Side-chain changes in a minibinder against an anti-sigma factor antagonist

The target, an anti-sigma factor antagonist from Cryptosporangium, has this sequence: MVEDEIWRLDVSVVDGTAWLRPQGDLDMETSPSLIRAAQREFAGGARRVVVDLSQITFVDSSGIGALVTLWRTIGESPGAFAISAPSRAAQSVLATTGIDGLIERVDSLAAPQGQV

The starting binder, 88 residues long, is: HRRRRRRRRDDDDDEDVRILIRFIRNLIRWYRKFKNGGNPDKADMLLLIDIVLERIEEQMEKVDDDERRELKQLKERLEKIKEELESQ

Predicted structure:
């Protein structure tokens, strides 16, 4: 257990869009929290869910799998699921694997970045 | 990870291949850990495998013999997983 590398997930709802901003590693340990939060916001009435990847320091195949799960479930409605602002680490994996061509990318969040 | 300083475009290609190989190894490990539990979802796993197989094919002609051999081994492992999932 390493407390200094603790996962955080900030949620802001702006104009019917839920912006989720995870911080830290997106992997098998943390992906369930991201999935649950996104699905909760969508089930609670958000018309769009965006995952902001700007503070992700590491992502592996299970983390990418979480994004694919959300894309396949929430994104059944056109425009309902997107990602934004991938960090260099996240962009490297998305681009090298080709997943960035699958999931819609939108511009950065206009609301606060979820400082905690 | 031991890496000589940048030499040209080939260094960037080597970095991309290393990222891809690590991703694939992690994908295989993830599948085998949870294949009976319903996570990863079968459809999500098949999609990831198909995307990654295309990336392997794109890299196969661009890599050295050691990397090509490793990619061929990973490709074979992914193809077996794909067949297993498709038979369910």
């Amino acid at each position: 257990m390493v407390e200094d590398e603790i996962w955080r997930l900030d949620v802001s709802v702006v104009d019917g869009t839920a912006w989720l901003r995870p911080q830290g590693d997106l992997d098998m340990e943390t992906s369930p929290s991201l999935i649950r939060a996104a699905q909760r916001e969508f089930a609670g009435g958000a018309r769009r869910v965006v995952v902001d990847l700007s503070q992700i320091t590491f992502v592996d195949s299970s983390g990418i799998g979480a994004l694919v799960t959300l894309w396949r479930t929430i994104g059944e409605s056109p425009g309902a699921f997107a990602i934004s602002a991938p960090s260099r680490a996240a962009q490297s994996v998305l681009a090298t694997t080709g997943i960035d061509g699958l999931i819609e990318r939108v511009d950065s969040l206009a609301a606060p970045q979820g400082q905690v | 990870h031991r890496r000589r300083r940048r030499r040209r475009r080939d260094d960037d290609d080597d970095e991309d291949v290393r990222i891809l190989i690590r991703f694939i190894r992690n994908l295989i490990r993830w599948y085998r850990k949870f294949k009976n539990g319903g996570n990863p979802d079968k459809a999500d796993m098949l999609l990831l495998i198909d995307i990654v197989l295309e990336r392997i094919e794109e890299q196969m002609e661009k890599v050295d013999d050691d990397e090509r051999r490793e990619l061929k081994q990973l490709k074979e492992r992914l193809e077996k997983i794909k067949e297993e999932l498709e038979s369910q």

The site is mostly helical. One stretch of the target supplies S61, S62, I64, G65, V68, T69, W71 and R72, and another supplies V93, A95, T96, T97 and I99, with M28, D60 and G98 in nearby loops. The binder meets it with two helices. All structures and binding effects described here are computed, and none has been measured. Each variant is compared with the parent, the best design up to that point.

We begin with L to V at both positions 27 and 47 of the binder. L27, in the first helix, packs and hydrogen-bonds with target S61, while L47, in the second, rests against target W71. Predicted binding suffers. V27 still touches S61 but loses the backbone hydrogen bond, and V47 contacts V68 as well as W71. Valine is shorter and less suited to helices, which could matter at either position.

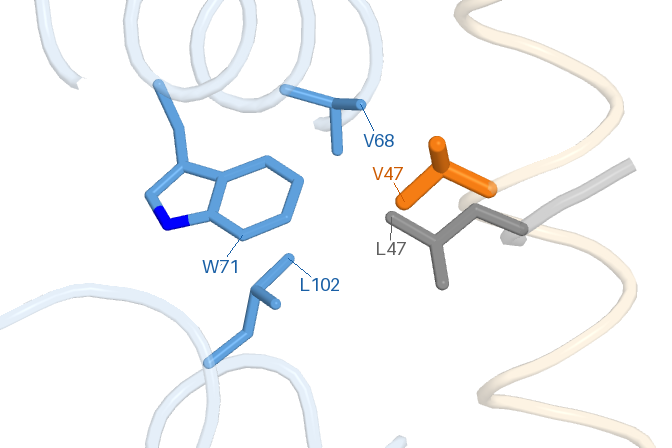
L to V at position 47 near target V68, W71 and L102, with the old side chain gray, the new one orange and target residues blue. Dashes in these pictures mark polar contacts in a single prediction; the description keeps to bonds found in a majority of the models.

Next is L to I at position 48, where the second-helix leucine lies against target V68 and I99. The target is expected to find this binder a tighter partner, and it becomes the parent. I48 keeps V68 and gives up I99. A differently branched hydrophobic shape may fit better, though the contacts do not explain the gain.

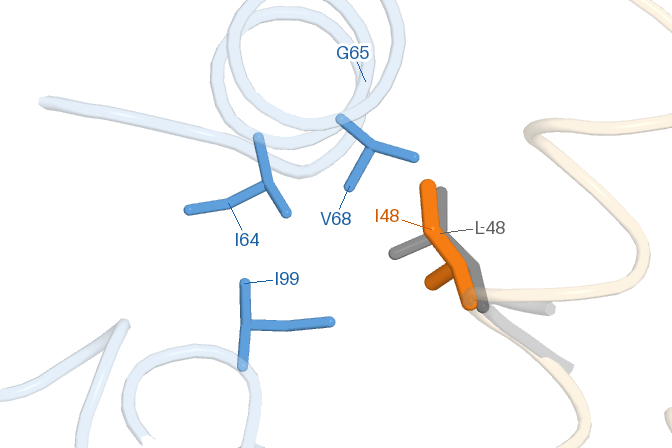
L to I at position 48, with target I64, G65, V68 and I99.

Now take F to R at position 23 with L to Q at position 27. F23 reaches from the first helix across target D60, S61, I64, V93 and T97, and L27 sits on S61. The pair is classed as strongly reducing predicted affinity. No reliable bound arrangement emerges. Putting a charge against I64 and V93 is plausibly costly, but the two polar replacements cannot be judged separately.

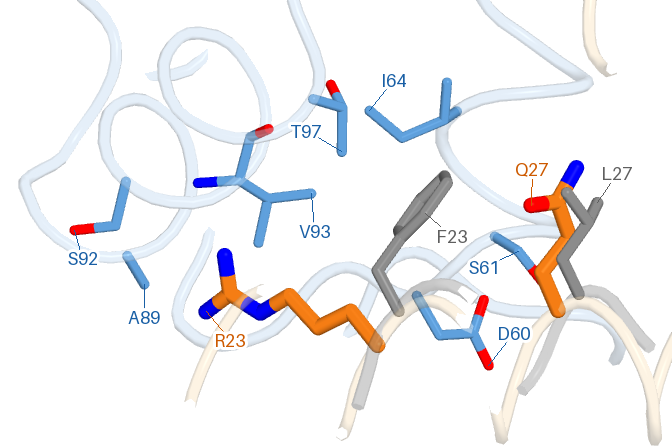
F to R at position 23 and L to Q at position 27, overlaid on the parent's pose near target S61, I64, V93 and T97.

Consider V to L at position 52, a second-helix residue that only grazes target T97. The computed verdict is neutral for binding. The longer leucine does settle against T97, but this extra contact at the edge seems to be worth little, and the parent stays.

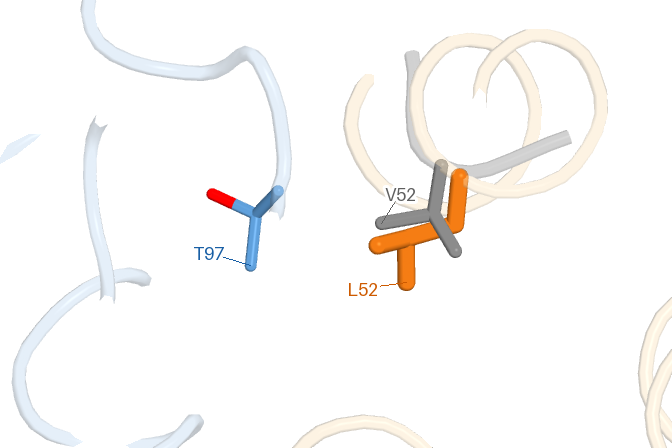
V to L at position 52, beside target T97.

One turn along the helix comes R to Y at position 55. The arginine hydrogen-bonds to the backbone of target A95 and T96 and lies over T97 and G98. Modelled binding suffers badly. The variant cannot be placed on the target with confidence, perhaps because a rigid ring cannot follow this surface as a flexible chain can.

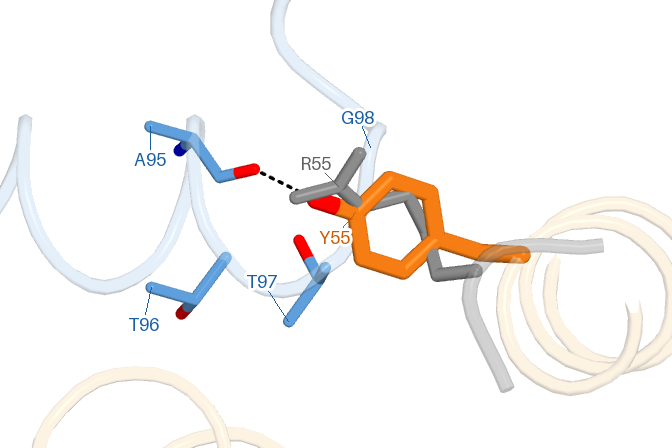
R to Y at position 55, with target residues A95 through G98.

The same arginine, with the same backbone bonds, is replaced in the change R to Q at position 55. This is predicted to make a tighter partner, and it is carried forward. Q55 drops the hydrogen bonds but still covers T97 and G98, and binder N26 regains packing against S61. A neutral, flexible side chain of moderate length apparently suits this spot.

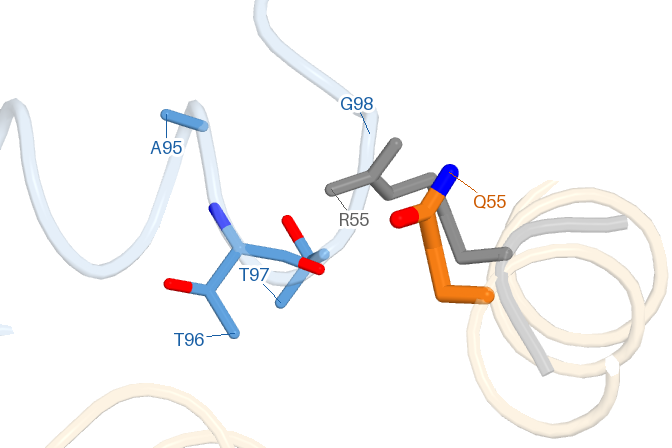
R to Q at position 55, with target residues A95 through G98.

Near the binder's N terminus we have R to V at position 3, a loop residue with no lasting target contact. The prediction classes it as affinity-neutral. Valine does not engage the target either, so the lost charge seems unimportant.

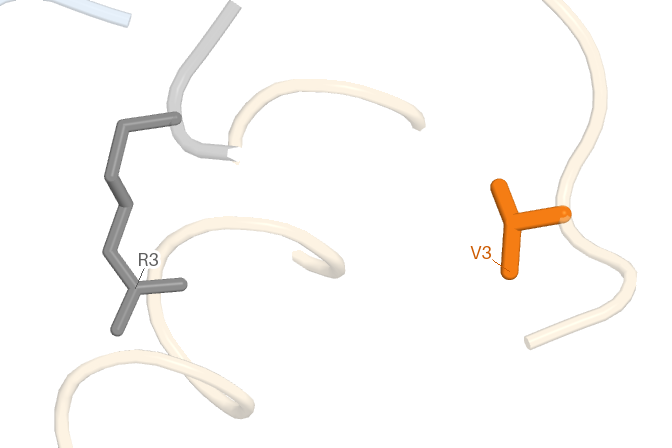
R to V at position 3, with the parent overlaid on the variant's pose and no target residue nearby.

The next variant combines N to S at position 26 with A to Q at position 43. N26, in the first helix, packs against target D60 and S61 and hydrogen-bonds with S61; A43, in the second, just brushes R72. The modelled verdict is neutral. S26 loses the packing but preserves the hydrogen bonds, and Q43 stays marginal. Those bonds may be the main job of position 26.

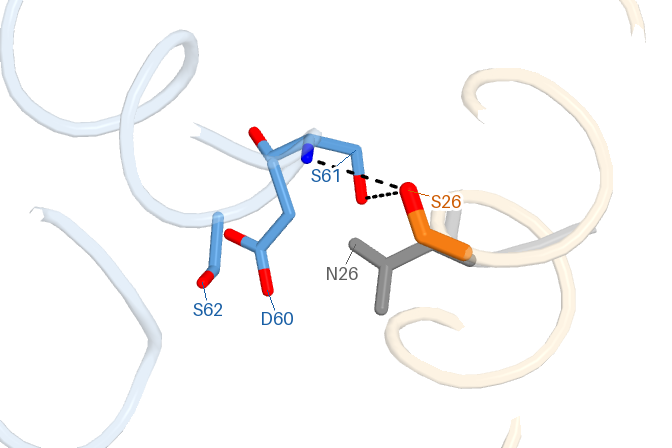
N to S at position 26, with target D60, S61 and S62.

Now pair R to Q at position 2 with F to Q at position 23. R2 has no steady contact, while F23 spans the patch around target I64, V93 and T97. Predicted binding falls sharply. Q23 forms hydrogen bonds to target V59 and S61 but leaves I64, and binder N26 loses part of its bonding to S61. Position 23 is the likelier cause, suggesting that polar bonds are a poor exchange for the ring's hydrophobic packing.

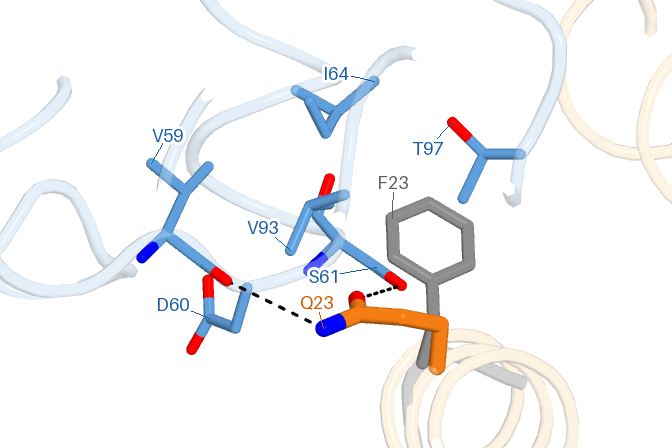
F to Q at position 23, with target V59, D60, S61, I64, V93 and T97.

Take L to F at position 47, where the parent's leucine touches target W71 and L102. The target is expected to find this a much looser partner. F47 retains both neighbors and adds V68, so the contacts alone do not account for the loss. The ring may be too bulky or rigid to sit well there.

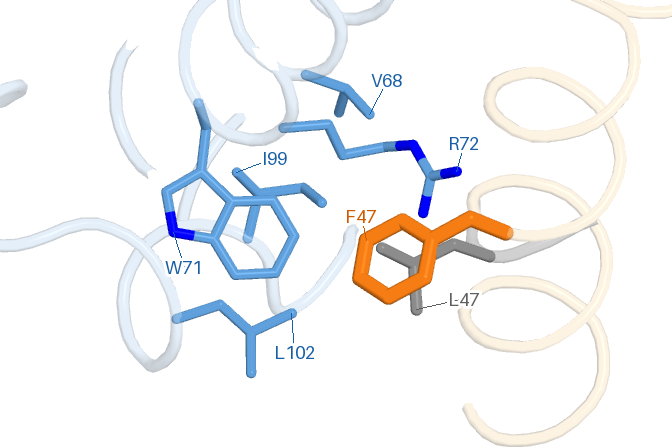
L to F at position 47, with target V68, W71, R72, I99 and L102.

Another variant joins R to M at position 3, away from the target, to L to F at position 47, beside target W71 and L102. It is classed as greatly reducing computed affinity. M3 makes no steady contact, and F47 again adds V68. Since phenylalanine alone gives a similar result, it probably explains this one.

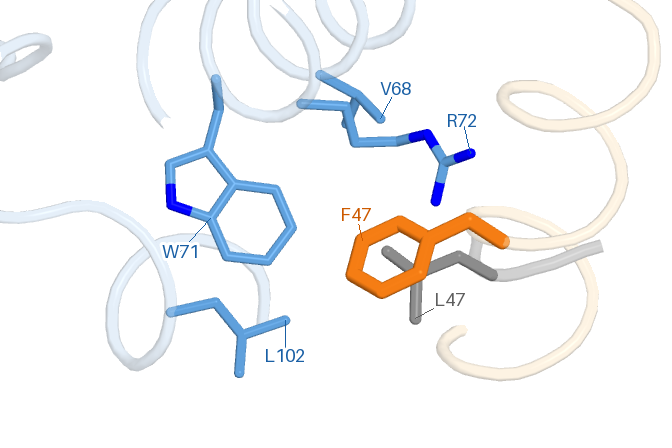
L to F at position 47 in the double variant, with target V68, W71, R72 and L102.

Then come I to V at position 19 and L to P at position 47. I19, in the first helix, rests on target V93 and T96, and L47 on W71 and L102. The predicted verdict is strongly destabilizing for binding. V19 keeps its neighbors, whereas P47 loses hold of the target. Proline also disrupts helical hydrogen bonding, making it the more probable cause.

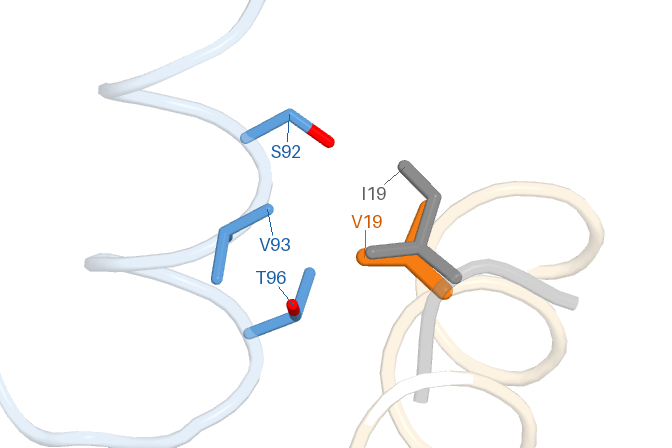
I to V at position 19, with target S92, V93 and T96.

With R to K at position 2, we return to a loop residue that stays clear of the target. Modelled binding is essentially unaffected. Lysine keeps the charge and likewise finds no steady partner.

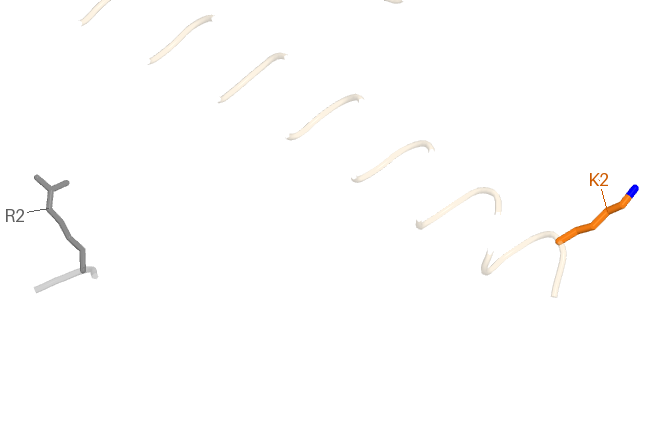
R to K at position 2, with the parent overlaid on the variant's pose and no target residue nearby.

Consider P to G at position 40 together with I to S at position 51. P40 lies in the loop between the helices, off the target, and I51 packs against target G98 and I99. The result is predicted to be a tighter partner, and both changes enter the parent. S51 hydrogen-bonds to the backbone of T97, and binder W30, A43 and I48 gain contacts with target M28, R72 and I64, respectively. A smaller polar side chain, a more flexible loop, or both may let the helices settle better.

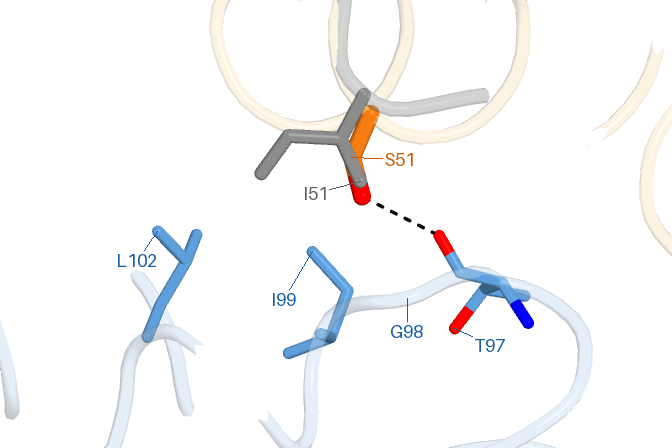
I to S at position 51, with target T97, G98, I99 and L102.

Next are D to E at position 44 and Q to E at position 55. D44, in the second helix, touches target V68, hydrogen-bonds to T69 and forms a salt bridge with R72; Q55 covers T96, T97 and G98. The pair is classed as sharply reducing predicted affinity. E44 keeps the T69 bond but loses the salt bridge. E55 retains its contacts while bringing negative charge near backbone carbonyls. Either could be responsible.

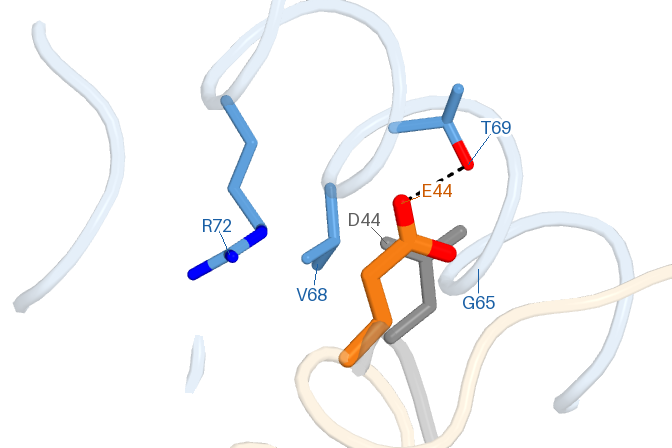
D to E at position 44, with target G65, V68, T69 and R72.

Now combine F to Y at position 23, on the patch around target I64 and V93, with Q to E at position 55, over T96 to G98. The computed verdict is strongly destabilizing for binding. Both residues keep the same neighbors, so the contacts offer no explanation. Glutamate at 55 is common to this variant and the previous one, which casts suspicion on its charge, but the tyrosine hydroxyl may also carry a cost.

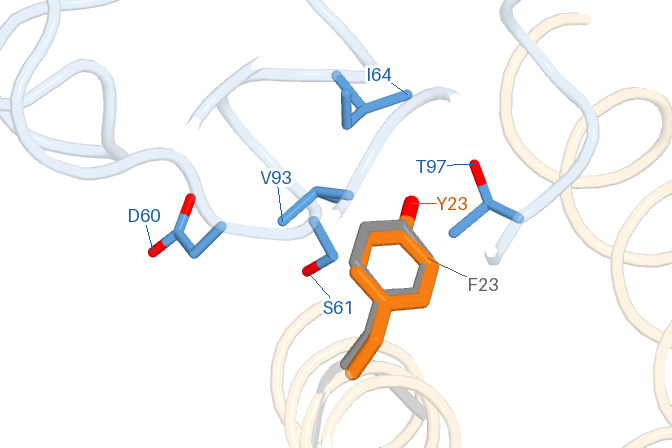
F to Y at position 23, with target D60, S61, I64, V93 and T97.

In the first helix we have F to V at position 34, which has no steady target contact in this parent. Predicted binding is about the same. Valine also stays off the target, so the ring appears dispensable.

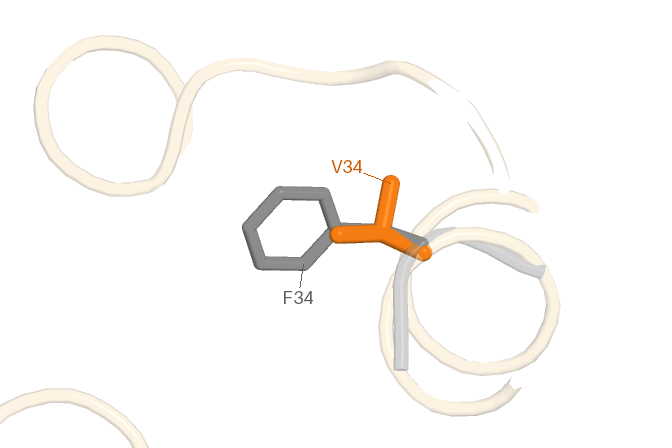
F to V at position 34, with no target residue close enough to show.

Its neighbor changes in K to R at position 33, where the lysine leans on target M28. The target is expected to find this an unchanged partner. Arginine keeps the contact, presumably because either long side chain can lie against methionine.

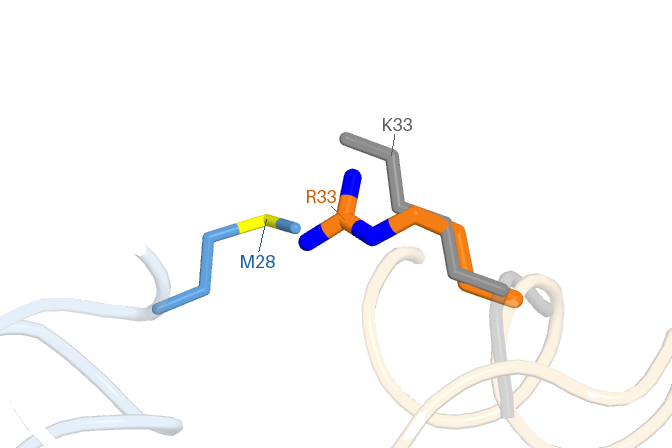
K to R at position 33, beside target M28.

Take Q to N at position 55, where glutamine lies across target T96, T97 and G98. The prediction classes it as affinity-reducing. N55 gains backbone hydrogen bonds to A95 and T96 but loses G98, while binder I19 parts from T96 and W30 from M28. The shorter amide may shift the binder as it makes those bonds. As with arginine, bonding to this backbone does not accompany the best result.

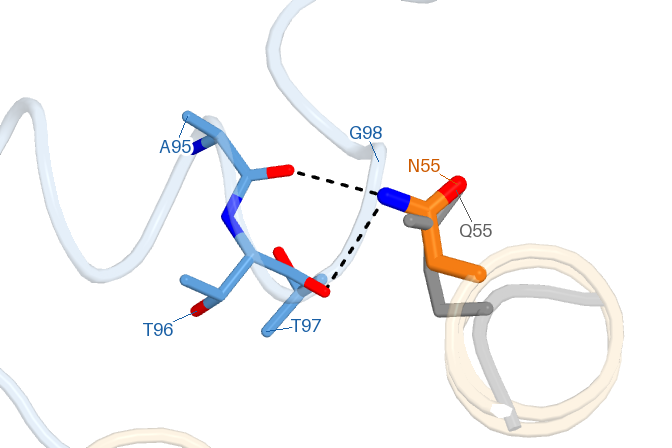
Q to N at position 55, with target residues A95 through G98.

The best design overall carries P to G at position 40, L to I at 48, I to S at 51 and R to Q at 55. Its interface is modelled with confidence, and it is predicted to bind far better than the starting binder. Its sequence is: HRRRRRRRRDDDDDEDVRILIRFIRNLIRWYRKFKNGGNGDKADMLLIIDSVLEQIEEQMEKVDDDERRELKQLKERLEKIKEELESQ

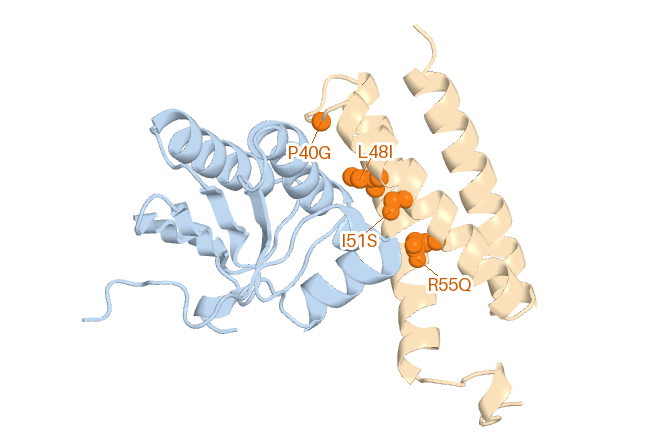
The final complex, with the target pale blue, the binder pale orange and side chains that differ from the start as orange spheres.

On the binder's first helix, the predictions favor phenylalanine at 23 over target I64, V93 and T97, and a hydrogen-bonding residue, asparagine or possibly serine, at 26 beside S61. I19, L27 and W30 complete that face, though none is changed alone. On the second helix they favor aspartate at 44 facing T69 and R72, leucine at 47 against W71, isoleucine at 48 on I64 and V68, serine at 51 (tested only with glycine at 40) near the T97 backbone, and neutral glutamine at 55 across T96 to G98. Positions 2, 3, 33, 34 and 52 tolerate the single changes tried.

The predictions argue against phenylalanine at 47 and tyrosine or asparagine at 55. On evidence from paired changes, they also discourage polar residues at 23, proline at 47, glutamate at 44 or 55, and valine at 27 and 47 together. Above all, they favor side chains of fitting size and charge over those that simply add contacts.